Engineer: The target is a GIY-YIG domain-containing protein, or one domain of it: MYFVYLLGCKDGSIYTGITNDLKQRLNRHKKGKGGNYTRAKGAEKILYTEQHANRSSALKREAEIKRLTRQKKLDLIQSSA

The starting binder is a nanobody: QVQLQESGGGLVQAGGSLRLSCAASGSIFDILLMGWYRQAPGKEREQVAGIIYRLGPSYADSVKGRFTISRDNDTVYLQMNSLKPEDTAVYYCAARTFYDISTGSRRDYWGQGTQVTVSS

Structure prediction before any mutation:
Amino acid sequence: MYFVYLLGCKDGSIYTGITNDLKQRLNRHKKGKGGNYTRAKGAEKILYTEQHANRSSALKREAEIKRLTRQKKLDLIQSSA
Amino acid sequence: QVQLQESGGGLVQAGGSLRLSCAASGSIFDILLMGWYRQAPGKEREQVAGIIYRLGPSYADSVKGRFTISRDNDTVYLQMNSLKPEDTAVYYCAARTFYDISTGSRRDYWGQGTQVTVSS
């Protein structure tokens, strides 16, 4: 089971990632071990998640979401599940 | 448990203005977004405007420049200017919690709705 997620940062930026363990991944982001981007921006809260059966499906979806404009990401966060 | 109560709807002529209010009560400590949705007869409910934690306000293209969302503590407002007949709908206030990181789940709360009617 994989998750595609949007992570809100302290400066208002939105990070897109995938993981098989949301709690572990968020903890790594908050400790500055989630990569240079979120370390520089200050990871705070998960804004959105999607479940995917496998890593391949999650990676494809992650790439799609990364191409979205900020407004489209905000639309996704506000959408009905 | 969160309860939402809308007010401020009514009948207005095209070009007019209305201000909707949404008062939240209950345990509201972990809200990701508060916002407004609308549903016209025979149509699907659509997002109008929202205030998302740290991300600021967001608007549907159809209302951008005419509607302004704002928040004061536990009350969210929607200022609707330059109203058009196509804005006629029931307007719902909504709140969504942050996701529970262990399950990826969240909760949505909805108000009862307030009617806005714009005559030509």

Where does it sit?

Analyst: Across the target's strands, around Lys45 and Leu47, and its helices, around Leu26, Leu74 and Gln78. Numbering is sequential along each chain, not by antibody convention. Both the structures and the effects of substitutions are predicted rather than measured.

Engineer: Each step modifies the best design so far, the parent sequence. Would Leu55→Tyr, Phe98→Tyr and Asp108→Gln make it bind better or worse?

Analyst: Better, by prediction, so all three stay. In CDR2, Tyr55 keeps target Gly12 and Ile14, trades Leu74 for Gly8 and Leu47, and hydrogen-bonds to Cys9 and Arg70. In CDR3, Tyr98 still lies against target Lys45 and Leu47, while position 108 remains unengaged. The broader ring at 55 plausibly helps, but is not isolated.

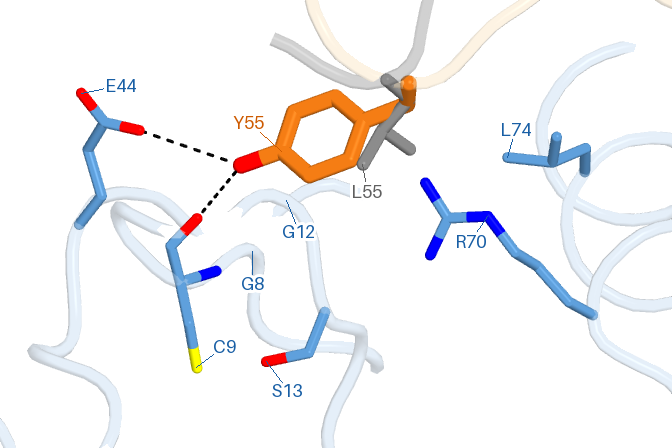
Leu55→Tyr, old side chain gray and new orange, with target residues including Gly8, Cys9 and Gly12 in blue. The close-ups each come from a single predicted structure, whose polar contacts are dashed; the text follows the consensus of the predictions, so the two can differ.

Engineer: Characterise the effect of Ile101→Val on binding.

Analyst: Predicted neutral, so the parent sequence stands. Although a carbon shorter, valine reaches the same target residues, Leu22, Lys23 and Leu26, from CDR3.

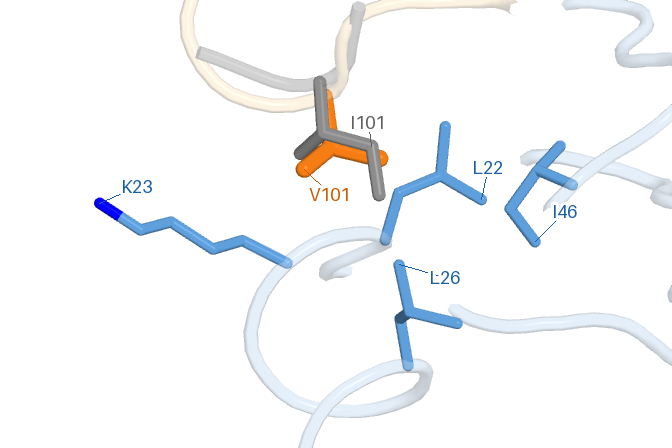
Ile101→Val beside target Leu22, Lys23 and Leu26.

Engineer: True or false: Gly50→Gln with Tyr98→Arg strengthens binding.

Analyst: False; predicted binding gets far weaker, and both are dropped. Gly50 in CDR2 only grazes target Gln78, and Tyr98 rests on target Lys45 and Leu47. The variant cannot be placed reliably, so crowding at 50 or repulsion from Lys45 is conjecture.

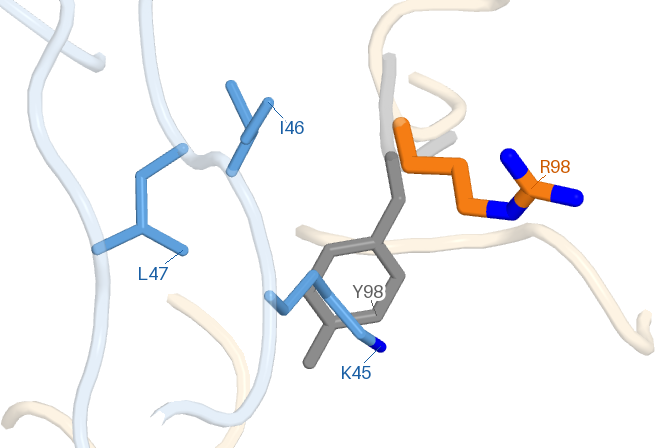
Tyr98→Arg with target Lys45, Ile46 and Leu47.

Engineer: Is complex formation favoured or disfavoured by Pro57→Thr and Arg96→Phe?

Analyst: Favoured in the prediction; both are kept. Position 57 in CDR2 retains its backbone bond to target Gln71. Position 96 in CDR3 exchanges hydrogen bonds to target Ile77 and Gln78 for packing against Ala81, and framework Tyr37 engages target Gln78. A ring may suit the target's tail.

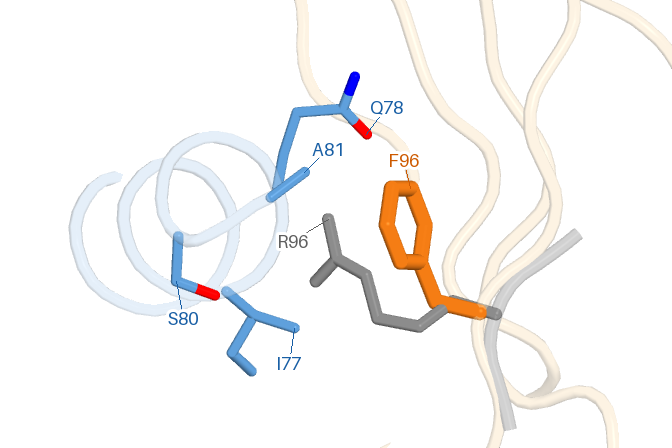
Arg96→Phe near target Ile77, Gln78 and Ala81.

Engineer: Would Leu32→Ile, Arg54→Asn and Phe96→Arg make binding weaker or stronger?

Analyst: Weaker, as modelled, so none stays. Ile32 in CDR1 adds target Lys45 to Leu47, but Asn54 in CDR2 loses the salt bridge to target Glu44, and Arg96 swaps packing for hydrogen bonds. Either loss could be responsible.

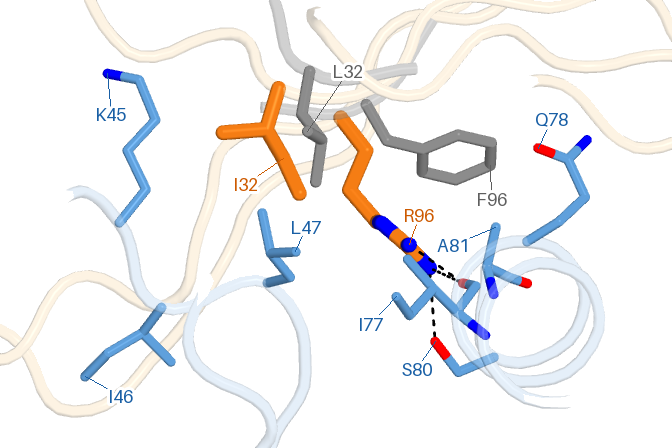
Phe96→Arg and Leu32→Ile with target Lys45, Leu47, Ile77 and Ser80.

Engineer: Would Tyr53→Asn bind better or worse than the parent sequence?

Analyst: Better, by prediction, and it carries forward. Neither residue holds a steady target contact from this CDR2 position, so the benefit may be indirect: elsewhere, binder Asp30 gains a salt bridge to target Lys45.

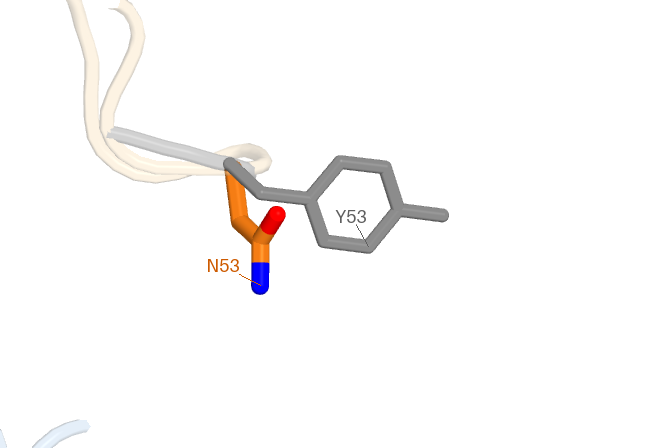
Tyr53→Asn, with no target residue near enough to draw.

Engineer: Characterise Tyr55→Val, Phe96→Tyr and Tyr99→Trp together.

Analyst: Very unfavourable: predicted binding suffers greatly, and they are discarded. The aromatic replacements in CDR3 keep their partners. Val55 picks up target Leu74 but loses Gly8, Gly12, Leu47 and a hydrogen bond to Glu44, suggesting it is too small.

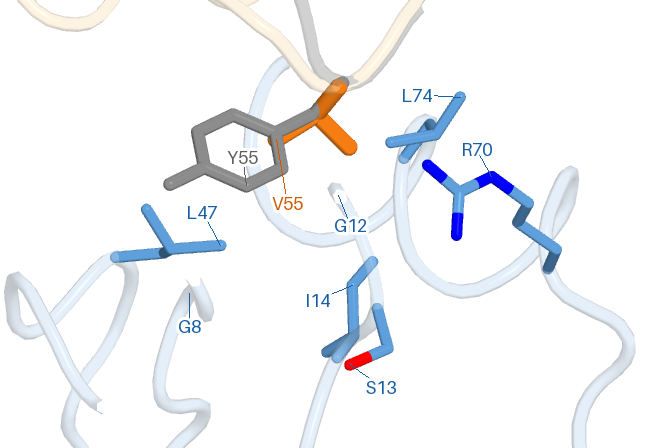
Tyr55→Val among target Gly8, Gly12, Ile14 and Leu47.

Engineer: True or false: Asp30→Asn with Ile101→Val strengthens binding.

Analyst: True, computed binding improves, and both are adopted. In CDR1, Asn30 replaces the salt bridge to target Lys45 with a hydrogen bond, while Val101 adds target Leu22. Valine's earlier neutrality hints at Asn30, but the surrounding sequence now differs.

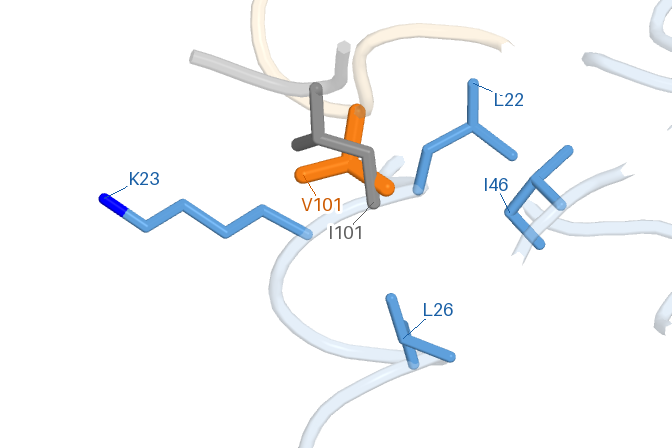
Ile101→Val against target Leu22, Lys23 and Leu26.

Engineer: Do Leu33→Val and Arg54→Lys favour or disfavour the complex?

Analyst: They are predicted to favour it and join the parent sequence. Val33 in CDR1 keeps target Gln78 but releases Ile77. Lys54 preserves the salt bridge to target Glu44, and binder Gln47 and Ser58 gain hydrogen bonds to target Asp75 and Gln78, respectively. Perhaps that helix seats better.

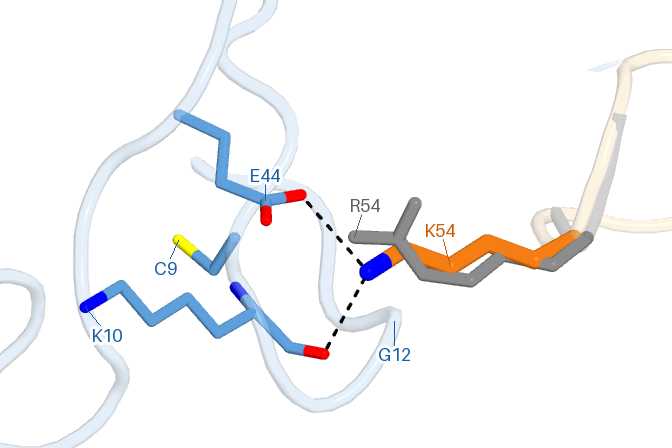
Arg54→Lys near target Cys9, Lys10 and Glu44.

Engineer: Weaker or stronger with Tyr55→Leu and Phe96→Arg?

Analyst: Much weaker, as modelled; neither reversion stays. Leu55 loses target Gly8 and Ile14, and Arg96 hydrogen-bonds to target Ile77 and Ser80 where phenylalanine packs against Ser80. Those bonds apparently cannot compensate for removing two rings.

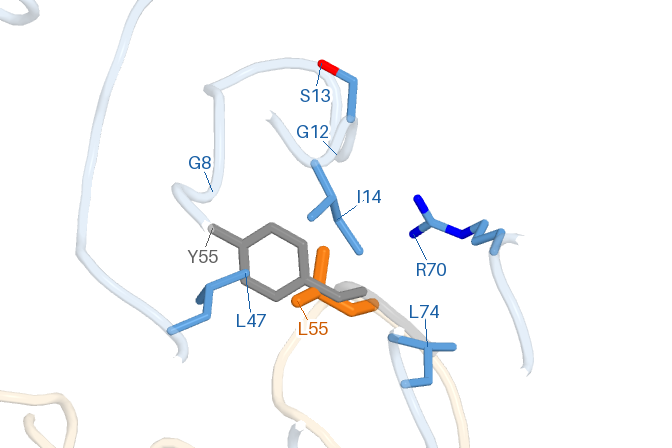
Tyr55→Leu among target Gly8, Gly12, Ile14 and Leu47.

Engineer: Would Leu32→Phe with Phe96→Ser bind better or worse?

Analyst: Far worse, by prediction, so both go. Phe32 keeps leucine's target partners, Leu47 and Ile77. Ser96 touches target Ala81 instead of Ser80, while binder Val33 and Tyr37 lose target Gln78. Extra bulk at 32 or missing bulk at 96 may unsettle that region.

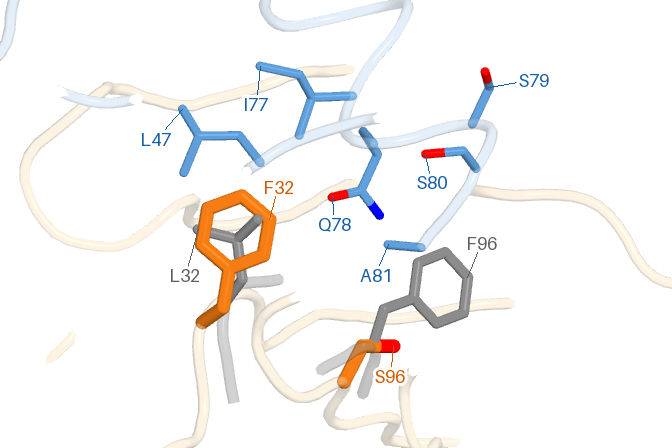
Leu32→Phe and Phe96→Ser with target Leu47, Ile77, Ser80 and Ala81.

Engineer: Characterise the effect of Gly50→Asp with Ser58→Val.

Analyst: Unfavourable: modelled binding suffers, and neither is kept. Asp50 bonds to target Gln78 through its side chain instead of its backbone. In CDR2, Val58 trades hydrogen bonds to target Asp75 and Gln78 for packing against Leu74 and Gln78. Accommodating a charge at 50 may be costly.

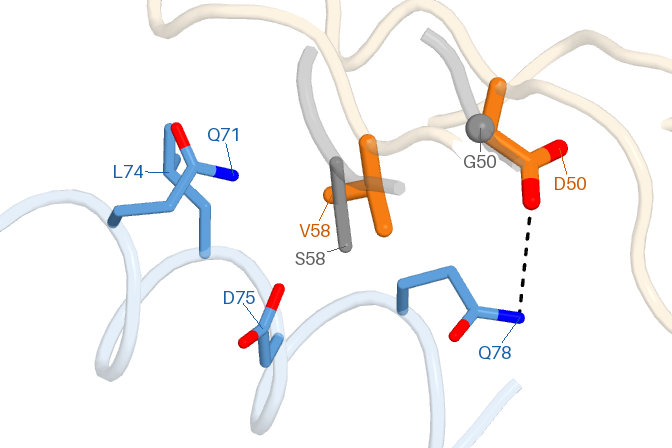
Ser58→Val and Gly50→Asp beside target Leu74, Asp75 and Gln78.

Engineer: True or false: Ser58→Asp with Tyr99→Arg strengthens binding.

Analyst: False; expected binding falls sharply, and the parent sequence stands. Asp58 replaces serine's hydrogen bonds with a like charge beside target Asp75. Arg99 loses tyrosine's backbone pairing with target Ile46 and its packing along the strand to Thr49. Both probably hurt.

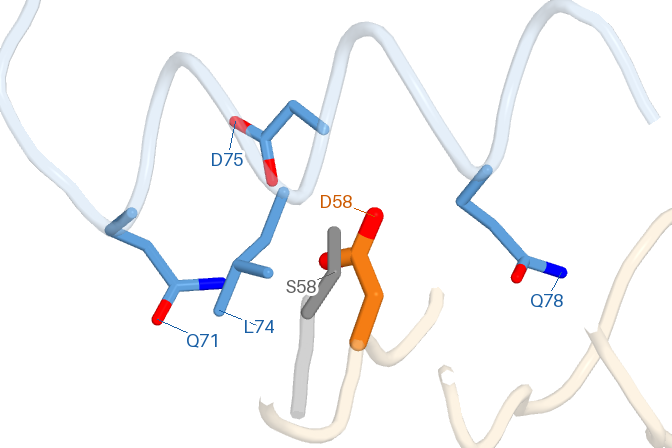
Ser58→Asp near target Asp75 and Gln78.

Engineer: Is the complex favoured or disfavoured by Tyr55→Pro and Val101→Ile?

Analyst: Strongly disfavoured in the prediction, so both are dropped. Pro55 gives up tyrosine's whole patch and merely brushes target Arg70, while Ile101 loses target Leu22. Given the earlier tie at 101, proline, which also constrains the backbone, is the likelier cause.

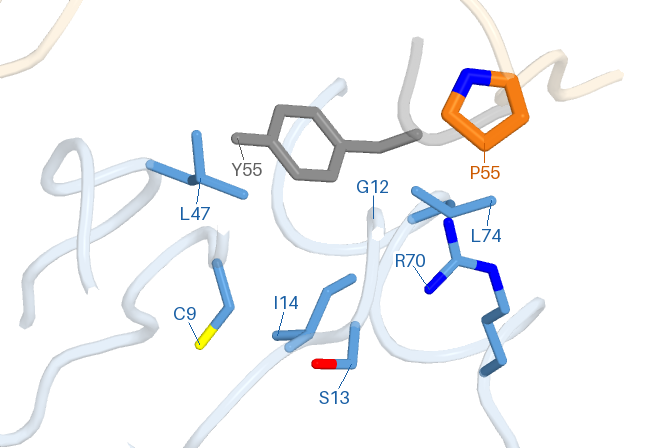
Tyr55→Pro with target Gly12, Ile14 and Arg70.

Engineer: Would Ser58→Pro with Ser102→Arg bind weaker or stronger?

Analyst: Probably neither; the predictions are roughly equal, so nothing changes. Pro58 packs against target Leu74 and Gln78, perhaps offsetting serine's lost hydrogen bonds. Position 102 in CDR3 hardly reaches target Lys23 either way.

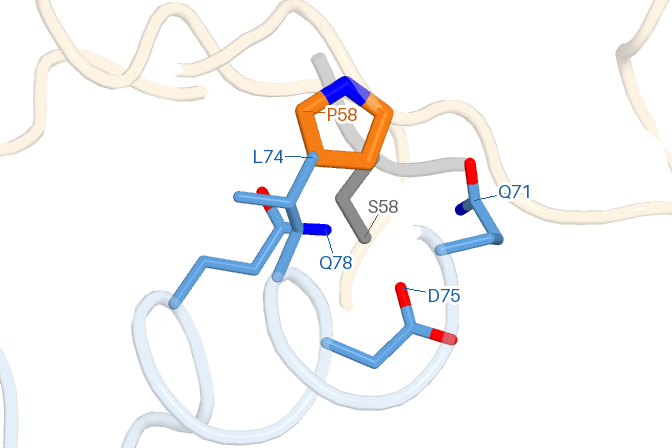
Ser58→Pro beside target Leu74 and Gln78.

Engineer: Would Tyr55→Asp with Val101→Gln bind better or worse than the parent sequence?

Analyst: Far worse, as computed, and neither is kept. Asp55 retains the backbone bond to target Arg70 and adds a salt bridge to it, but no longer covers Gly8, Gly12, Ile14 or Leu47. Gln101 gains a backbone hydrogen bond with target Lys23 and loses Leu22. The new polar bonds seem a poor trade for packing on these largely nonpolar patches.

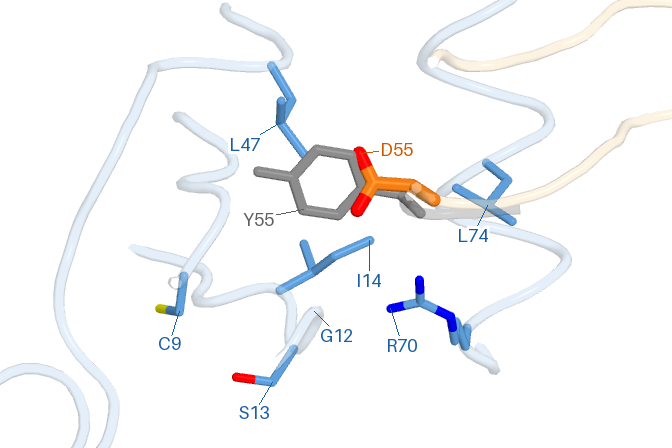
Tyr55→Asp with target Gly12, Ile14, Leu47 and Arg70.

Engineer: Characterise the effect of Ile52→Gln with Ser58→Leu.

Analyst: Neutral: predicted binding is about the same, and the parent sequence remains. In CDR2, Gln52 keeps target Leu74 and Ile77 while adding hydrogen bonds to Leu74 and Gln78. Leu58 exchanges serine's hydrogen bonds for wider packing on that helix. The changes may cancel.

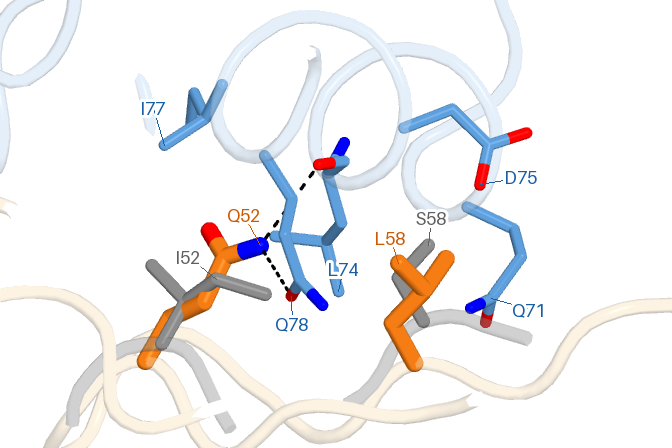
Ser58→Leu and Ile52→Gln beside target Leu74, Asp75, Ile77 and Gln78.

Engineer: True or false: Ser58→Asp with Tyr98→Thr strengthens binding.

Analyst: False; modelled binding gets weaker, and neither stays. Asp58 loses target Gln78 and picks up Gln71 and Leu74, but again brings a negative charge close to Asp75. Thr98 only skims target Lys45 and Ile46, where tyrosine lies against Lys45 and Leu47. Repulsion and the missing ring could both contribute.

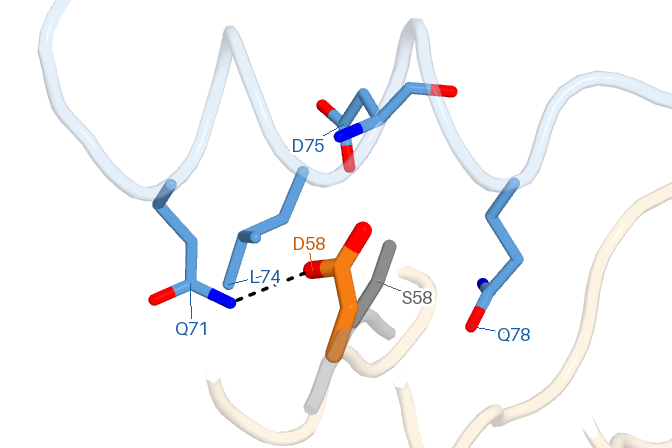
Ser58→Asp near target Gln71, Leu74 and Asp75.

Engineer: Which design is best overall?

Analyst: The one reached with Leu33→Val and Arg54→Lys. It also carries Asp30→Asn, Tyr53→Asn, Leu55→Tyr, Pro57→Thr, Arg96→Phe, Phe98→Tyr, Ile101→Val and Asp108→Gln. It is predicted to bind far better than the start, with a confidently modelled interface. Its sequence is: QVQLQESGGGLVQAGGSLRLSCAASGSIFNILVMGWYRQAPGKEREQVAGIINKYGTSYADSVKGRFTISRDNDTVYLQMNSLKPEDTAVYYCAAFTYYDVSTGSRRQYWGQGTQVTVSS

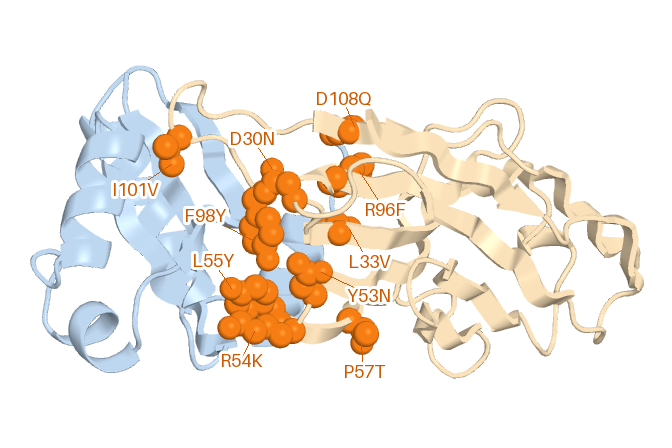
The whole final complex, target pale blue and binder pale orange, with side chains that differ from the start as orange spheres.

Engineer: What does this target want from a binder?

Analyst: The predictions favour aromatic rings at four binder positions. Tyr55 covers target Gly8, Gly12, Ile14 and Leu47, and every step replacing it fares far worse. Phe96 meets the target's tail, while Tyr98 and Tyr99 lie along the target's strand from Lys45 to Thr49.

Around those rings, they favour a positive charge at 54 facing target Glu44, asparagine over tyrosine at 53, and aliphatic side chains at 32, 33 and 101. Target Gln78 gathers hydrogen bonds from binder Tyr37, Ala49, Gly50 and Ser58, though 58 also appears to tolerate proline or leucine.

They argue against aspartate at 58 beside target Asp75, glutamine or aspartate in place of Gly50, and arginine at 96, 98 or 99. Most of these substitutions come in combinations, so each position's share remains an inference.